A proline set in a surface loop was the landmark of this site on the target, a bacterial AbiEi antitoxin C-terminal domain-containing protein. The binder was a nanobody, and residues are numbered sequentially along each chain, without an antibody numbering scheme.

Target sequence: MNNKEKIRISNIEKTIIDCLTYPRYCGGITEIAKGIWIVKDKLDYKTLLNYVNRQNKNVVAKRLGYLLELLNIGDSNIILGLKKYVRDRYDLFDPTLSVKRIDRNSWRLIDNVGQKQIKNIIRF

Starting nanobody: QVQLQESGGGLVQAGGSLRLSCTASGRTSSIKMMGWFRQAPGKDREFVAAIAWDGYLTDNAGSVKGRFTISRDNAKNTVYLQMNSLKPEDTAVYYCAANLTYDYGDPDFYDYWGQGTQVTVSS

A model of the two together, with the target as the first chain:
Amino acid sequence: MNNKEKIRISNIEKTIIDCLTYPRYCGGITEIAKGIWIVKDKLDYKTLLNYVNRQNKNVVAKRLGYLLELLNIGDSNIILGLKKYVRDRYDLFDPTLSVKRIDRNSWRLIDNVGQKQIKNIIRF
Amino acid sequence: QVQLQESGGGLVQAGGSLRLSCTASGRTSSIKMMGWFRQAPGKDREFVAAIAWDGYLTDNAGSVKGRFTISRDNAKNTVYLQMNSLKPEDTAVYYCAANLTYDYGDPDFYDYWGQGTQVTVSS
């Protein structure tokens, strides 16, 4: 791979992880999900998981895992790796939105966005 | 541009109660979440309780659930932590924190911090 190709791949994965860490800088979870969907065929899931592990924040791993499942992308290796971050405490799915919707899930996230809004990104 | 001032700490016997207060000043209209954290000597800062400024969410750490209650008075820009059935392991410096988003469990996400107030629970 040339340097430009490597830089683009690393920048895509790191950008996703940074956005999941601070969703307010990226327009919230729905906009991040749209970004993931647009680049889904270019994602290196091993690299994504490596960035999650380096940052080592439970909520980031959980947001990514739930999004991958809702978008029906990723593989069993990244899902298993992200599930290791699930503990007893709940975290918020989209910190830019009020918690008027309280839908808890197996990722120990409070889904204040709604599954339909994310799944509708998958346009068939 | 937000300042936080804690009060209400002190020395109390096990089984007793304390009420902590945290008053926000400055540009308080942007606050979304207020929380309490604590740090015992030699330990990491840990989550205690949080309340959304719009009132839709409160949450407590498992270790204080049923004993501590977080509440707010938005007219006074103040949050309270009512601490009942206190135990020696509750001894710590208690910090108030404010966040411009609704994230609440990780101290790294809070934008503003108070100076802390000491709570000491004797056996």
């Amino acid at each position: 791979m040339n340097n430009k190709e490597k830089i683009r791949i690393s920048n895509i994965e790191k950008t996703i992880i940074d956005c999941l860490t601070y969703p307010r800088y990226c327009g919230g979870i729905t906009e991040i999900a749209k970004g993931i969907w647009i680049v889904k065929d270019k994602l290196d899931y091993k690299t994504l998981l490596n960035y999650v592990n380096r940052q080592n924040k439970n909520v980031v791993a959980k947001r990514l895992g739930y999004l991958l499942e809702l978008l029906n992308i990723g593989d069993s290796n990244i899902i298993l790796g992200l599930k290791k971050y699930v503990r007893d405490r709940y975290d918020l799915f989209d910190p830019t939105l009020s918690v008027k919707r309280i839908d808890r899930n197996s990722w120990r996230l409070i889904d204040n966005v709604g599954q339909k809004q994310i799944k509708n990104i998958i346009r068939f | 541009q937000v300042q936080l001032q804690e009060s209400g700490g002190g020395l109390v016997q096990a089984g007793g109660s304390l009420r902590l207060s945290c008053t926000a000043s400055g540009r308080t209209s942007s606050i979304k979440m207020m929380g309490w954290f604590r740090q015992a000597p030699g330990k990491d800062r840990e989550f205690v309780a949080a309340i959304a400024w719009d009132g839709y969410l409160t949450d407590n750490a498992g270790s204080v659930k049923g004993r501590f209650t977080i509440s707010r008075d938005n007219a006074k820009n103040t949050v309270y932590l009512q601490m009942n059935s206190l135990k020696p392991e509750d001894t710590a410096v208690y910090y108030c924190a404010a966040n411009l988003t609704y994230d609440y469990g990780d101290p790294d996400f809070y934008d503003y911090w108070g100076q802390g107030t000491q709570v000491t629970v004797s056996s």

The nanobody's CDR3 loop gathered around that proline, P95, with T101, Y102 and D103. Its aspartates formed salt bridges to the target's R24, K57 and R63, while CDR2 lay along target residues S98 to K100. All structures and binding changes described here were computed, and none was confirmed by measurement.

The first candidate carried N99G in CDR3, and in this binder the mutation was predicted to reduce binding. The asparagine had only grazed the target's R24, and glycine made no lasting contact. So small a loss hardly explained the result, although glycine may have loosened the loop.

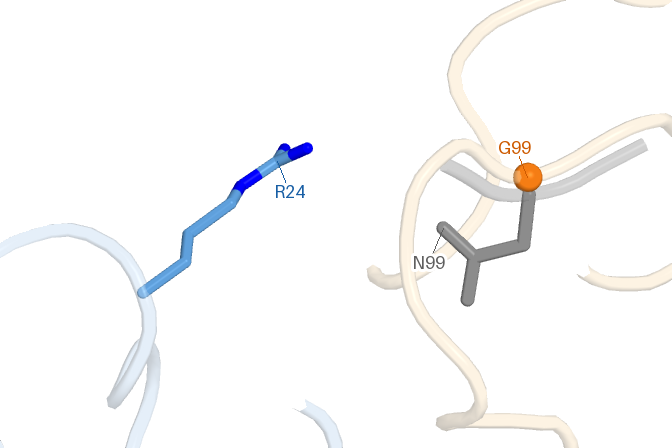
N99G near target R24, with the old side chain in gray, the new one in orange and the target in blue. Here and below, any dashes link polar atoms that lie close in one sampled model; some don't hold up in repeat predictions, and the text doesn't count them.

Following Y104R in CDR3, the complex showed greatly impaired predicted binding. The tyrosine had donated a hydrogen bond to the backbone of target Y90, whereas the arginine variant could not be placed reliably on the target. A flexible cation was presumably a poor substitute for an aromatic ring so near the target's R89.

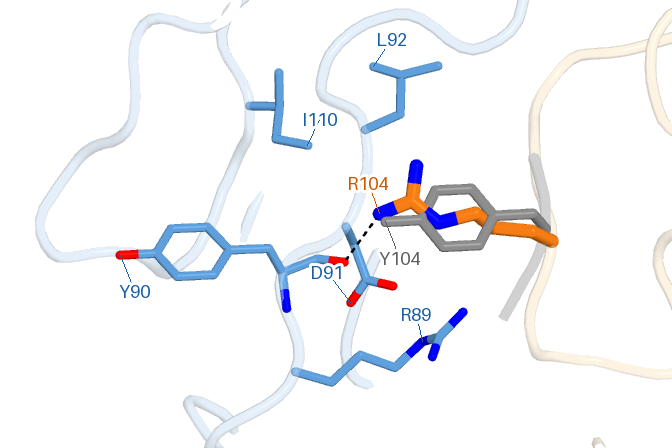
Y104R among target residues R89, Y90, D91, L92 and I110.

Owing to L57H in CDR2, the modelled complex weakened sharply. Leucine had rested against the target's V99, a pairing of nonpolar side chains, and with the more polar histidine no dependable binding arrangement emerged. The starting nanobody remained the best design so far.

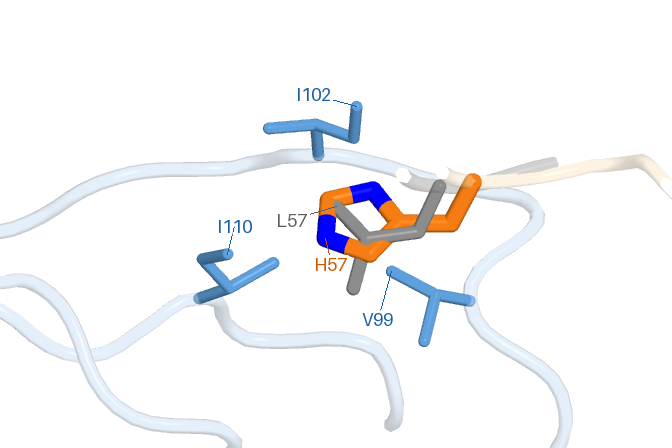
L57H beside target V99, I102 and I110.

In the starting binder, the CDR3 mutation D108S was predicted to reduce binding severely. The aspartate had formed a salt bridge with target K57, and the serine variant had no well-defined placement. Serine is short and neutral, so loss of the charge pair was a plausible cause.

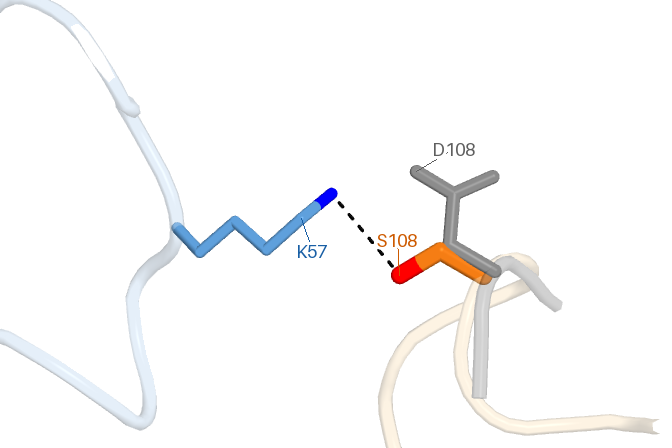
D108S next to target K57.

Following D108E, computed binding was heavily impaired. Glutamate preserved the charge that had paired with target K57, yet the nanobody's position became uncertain. Since glutamate is longer by a methylene group, the result suggested that reach mattered as well as charge.

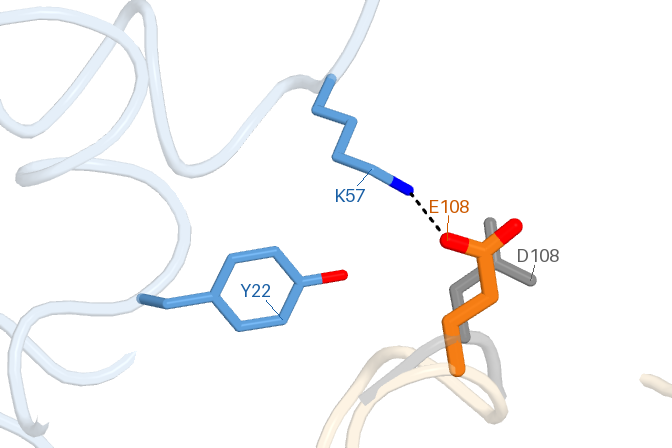
D108E with target Y22 and K57.

Owing to Y102V in CDR3, the complex was expected to be far weaker. The tyrosine had lain against the target's P95, L97 and S98, with a main-chain hydrogen bond to P95. The valine variant gave no trustworthy structure, perhaps because a short, branched side chain could not cover this stretch of loop.

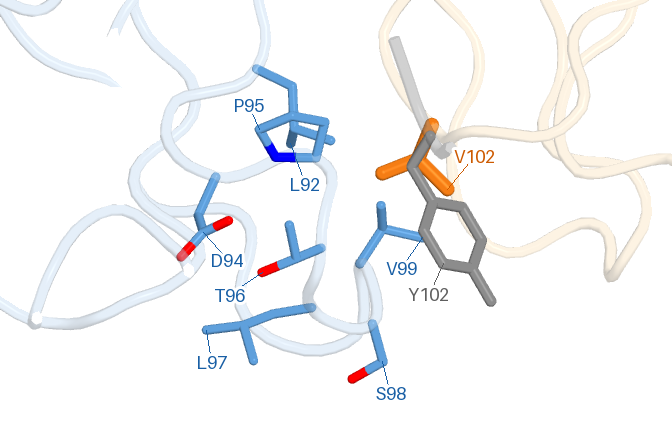
Y102V against target L92 and the segment from D94 to V99.

In the starting binder, Y104W boosted predicted binding. The tyrosine's hydrogen bond to the backbone of target Y90 gave way to packing of tryptophan against the target's D91 and L92. The broad indole surface was apparently worth more than the bond it replaced. This candidate became the best design so far, and W104 was carried forward.

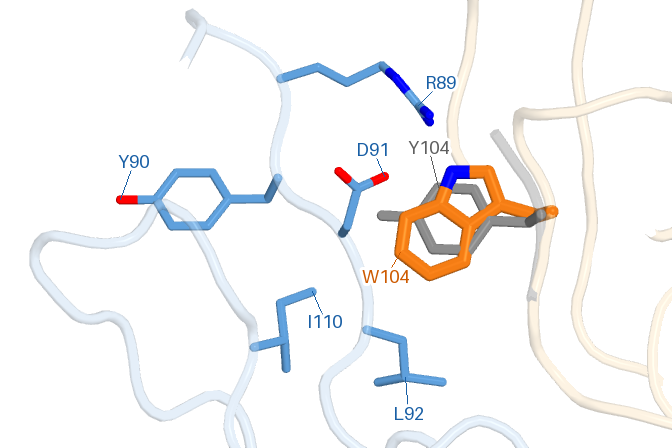
Y104W among target residues R89, Y90, D91, L92 and I110.

Following D108E on this new background, the complex showed much poorer predicted binding. Here the glutamate could be seen making the same salt bridge to target K57 as aspartate, so the contacts did not explain the loss. The longer side chain may have held that bridge in a less favorable geometry.

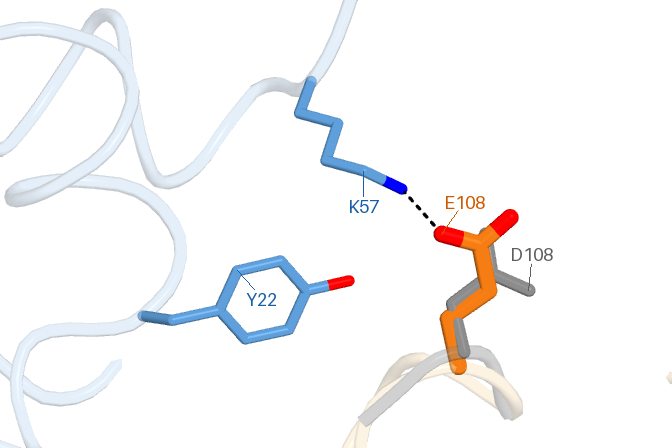
D108E beside target Y22 and K57.

Owing to W104F, the modelled complex weakened. Phenylalanine kept the packing on target D91 and L92 and also touched Y90 and I110. Elsewhere, the binder's F47 and the backbone of its G105 engaged target R89, but its D111 lost the salt bridge to target R24. The added contacts apparently did not make up for the smaller ring or the missing charge pair, and tryptophan stayed.

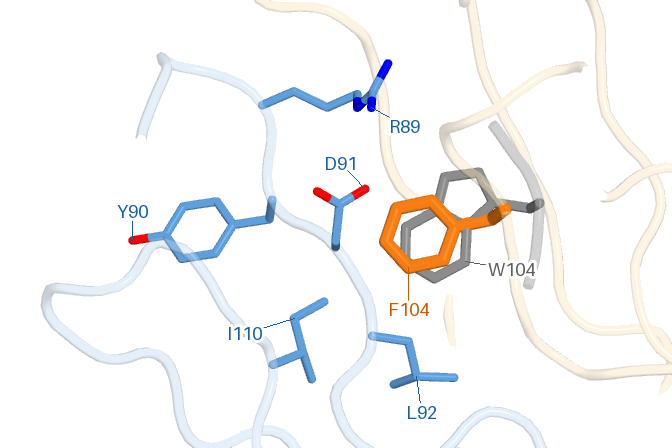
W104F with target R89, Y90, D91, L92 and I110.

In the binder carrying W104, L57H was predicted to boost binding. Histidine lay against target V99 as leucine had, while the binder's W104 gained contact with target I110. The same mutation had been very damaging alongside Y104, so its value depended on the background, possibly through a shift in how the nanobody sat. H57 joined W104 in the best design so far.

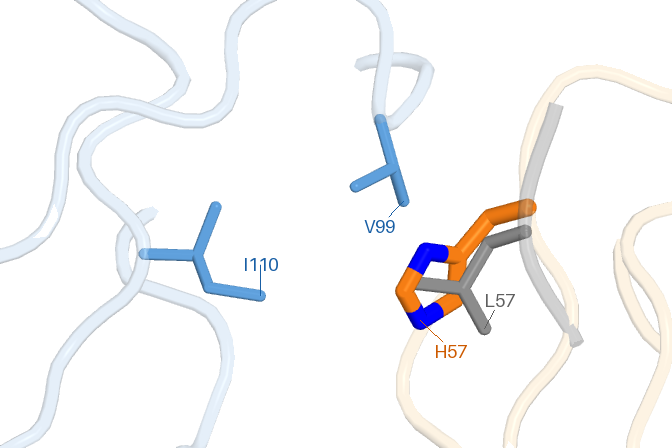
L57H near target V99 and I110.

Following D54T in CDR2, the complex showed impaired binding in the prediction. Aspartate had hydrogen-bonded to target S98, but threonine found no steady partner, and the binder's Y56 lost its packing on target K100. The aspartate probably helped hold this part of CDR2 against the target, and it was retained.

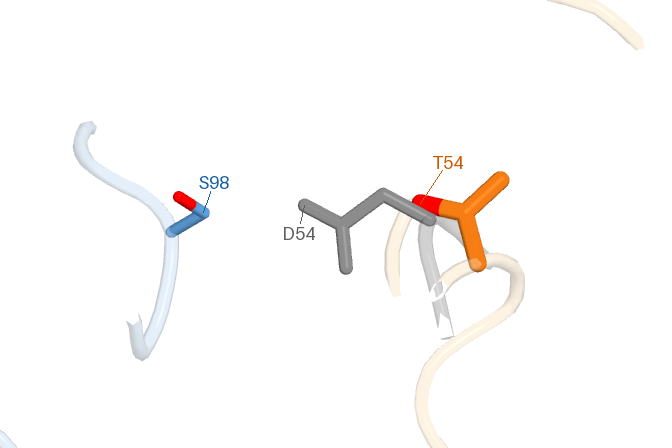
D54T next to target S98.

Owing to Y102S, the computed complex became far weaker. Serine kept the main-chain hydrogen bond and packing with target P95, and it added a hydrogen bond to the backbone of target L97. However, packing on L97 and S98 disappeared, as did the bond from the binder's D54 to target S98. A new polar contact seemed unable to replace the surface of the ring.

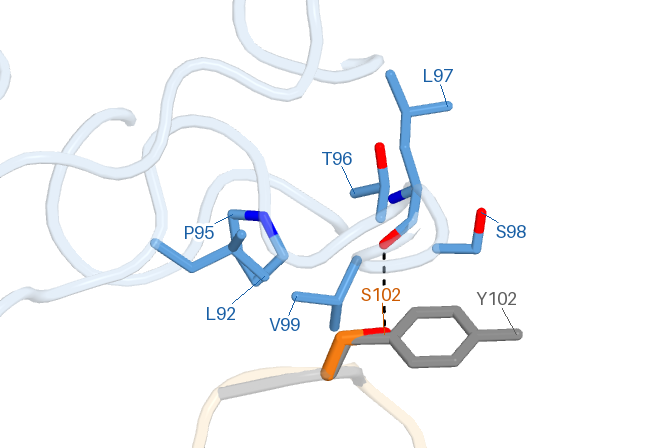
Y102S against target L92 and the segment from P95 to V99.

In the same binder, the CDR3 mutation G105N greatly reduced predicted binding. Glycine had only brushed the target's R89, and the asparagine variant settled into no reliable arrangement. That faint original contact offered little explanation.

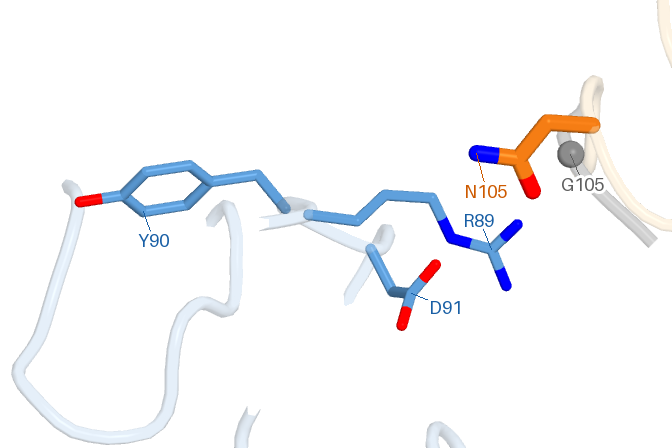
G105N beside target R89, Y90 and D91.

Following G105W, the complex showed improved predicted binding. Where glycine had scarcely reached the target, tryptophan packed against its R89 and D91 and hydrogen-bonded to D91 and the backbone of Y90. The binder's W104 also renewed its packing on target D91. The position therefore had room for a large side chain, and asparagine may simply have lacked the flat surface to exploit it. W105 was carried into the best design so far.

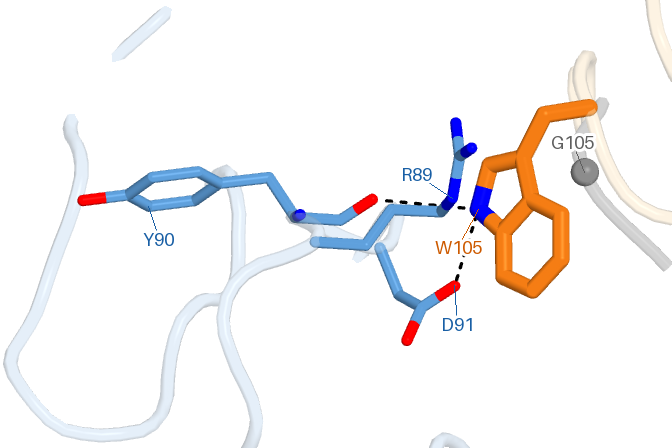
G105W beside target R89, Y90 and D91.

Owing to Y102V, now made alongside H57, W104 and W105, the modelled complex weakened drastically. The tyrosine had spanned target P95, T96, L97 and S98, and with valine the nanobody again could not be positioned with confidence. The gains elsewhere had evidently not made the ring dispensable.

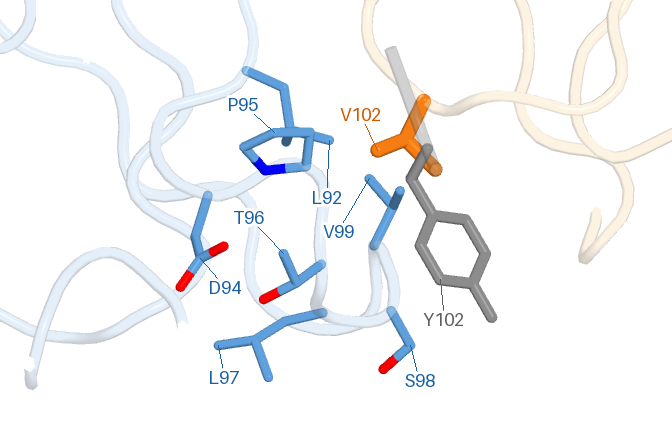
Y102V with target L92 and residues D94 to V99.

In this binder, Y102D was predicted to reduce binding steeply. No credible complex remained in which to trace contacts. Aspartate put a small, charged group where the ring had covered the target's P95 loop, and it would probably have paid a high price for shedding water there.

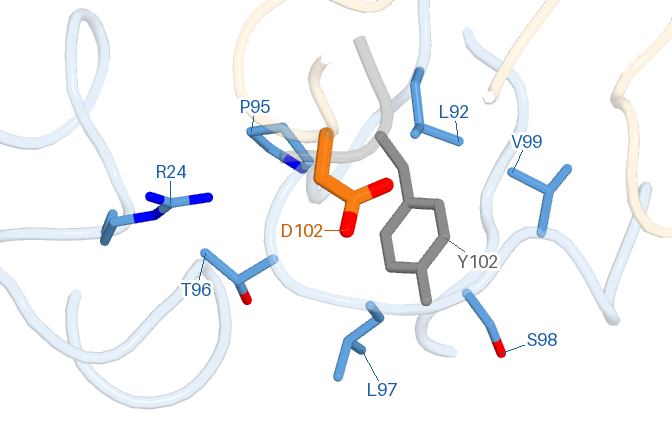
Y102D with target R24, L92 and residues P95 to V99.

Following Y102E, expected binding was severely impaired. Glutamate offered more reach than aspartate, but it too left the nanobody's placement unresolved. Nonpolar, polar and acidic replacements had all fared much worse than tyrosine, which pointed to lost aromatic packing as the shared cause.

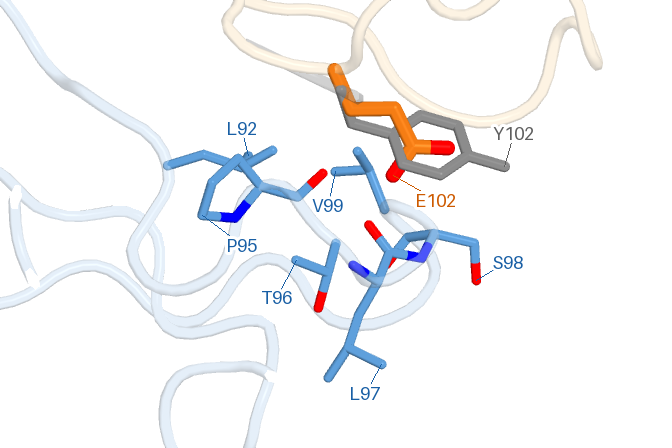
Y102E with target L92 and residues P95 to V99.

The best design overall combined L57H, Y104W and G105W. Its interface was modelled with confidence, and its predicted binding was far better than that of the starting nanobody.

Final nanobody: QVQLQESGGGLVQAGGSLRLSCTASGRTSSIKMMGWFRQAPGKDREFVAAIAWDGYHTDNAGSVKGRFTISRDNAKNTVYLQMNSLKPEDTAVYYCAANLTYDWWDPDFYDYWGQGTQVTVSS

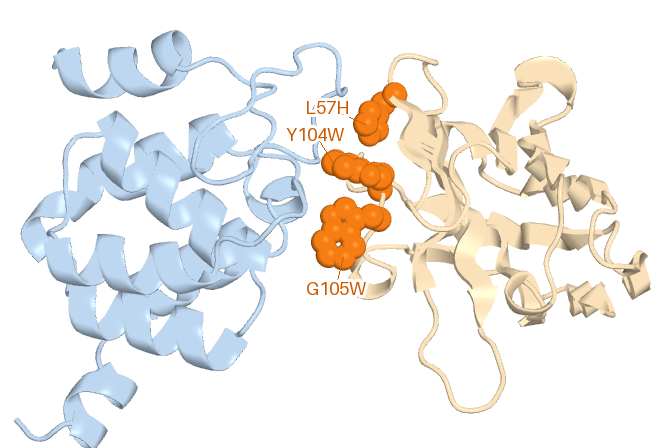
The whole final complex, with the target in pale blue, the binder in pale orange and the side chains from L57H, Y104W and G105W as orange spheres.

The predictions favored a binder that laid large aromatic side chains along the target's loop from R89 to S98. Tyrosine at binder position 102 covered target P95 to S98, tryptophan at 104 met target D91, L92 and I110, and tryptophan at 105 combined packing with hydrogen bonds at target R89 to D91.

Around this core, binder aspartates paired with basic target residues: D103 with R63, D106 and D108 with K57, and D111 with R24. Of these only D108 was varied, and there aspartate itself was preferred. The binder's Y56, T101 and F109 supplied further packing but were untested. In CDR2, the predictions favored aspartate at 54 for target S98 and histidine at 57 against target V99, the latter only once W104 was present.

They disfavored removing the binder's ring at 102, placing arginine or a smaller ring at 104, and using asparagine at 105, serine or glutamate at 108, threonine at 54 or glycine at 99.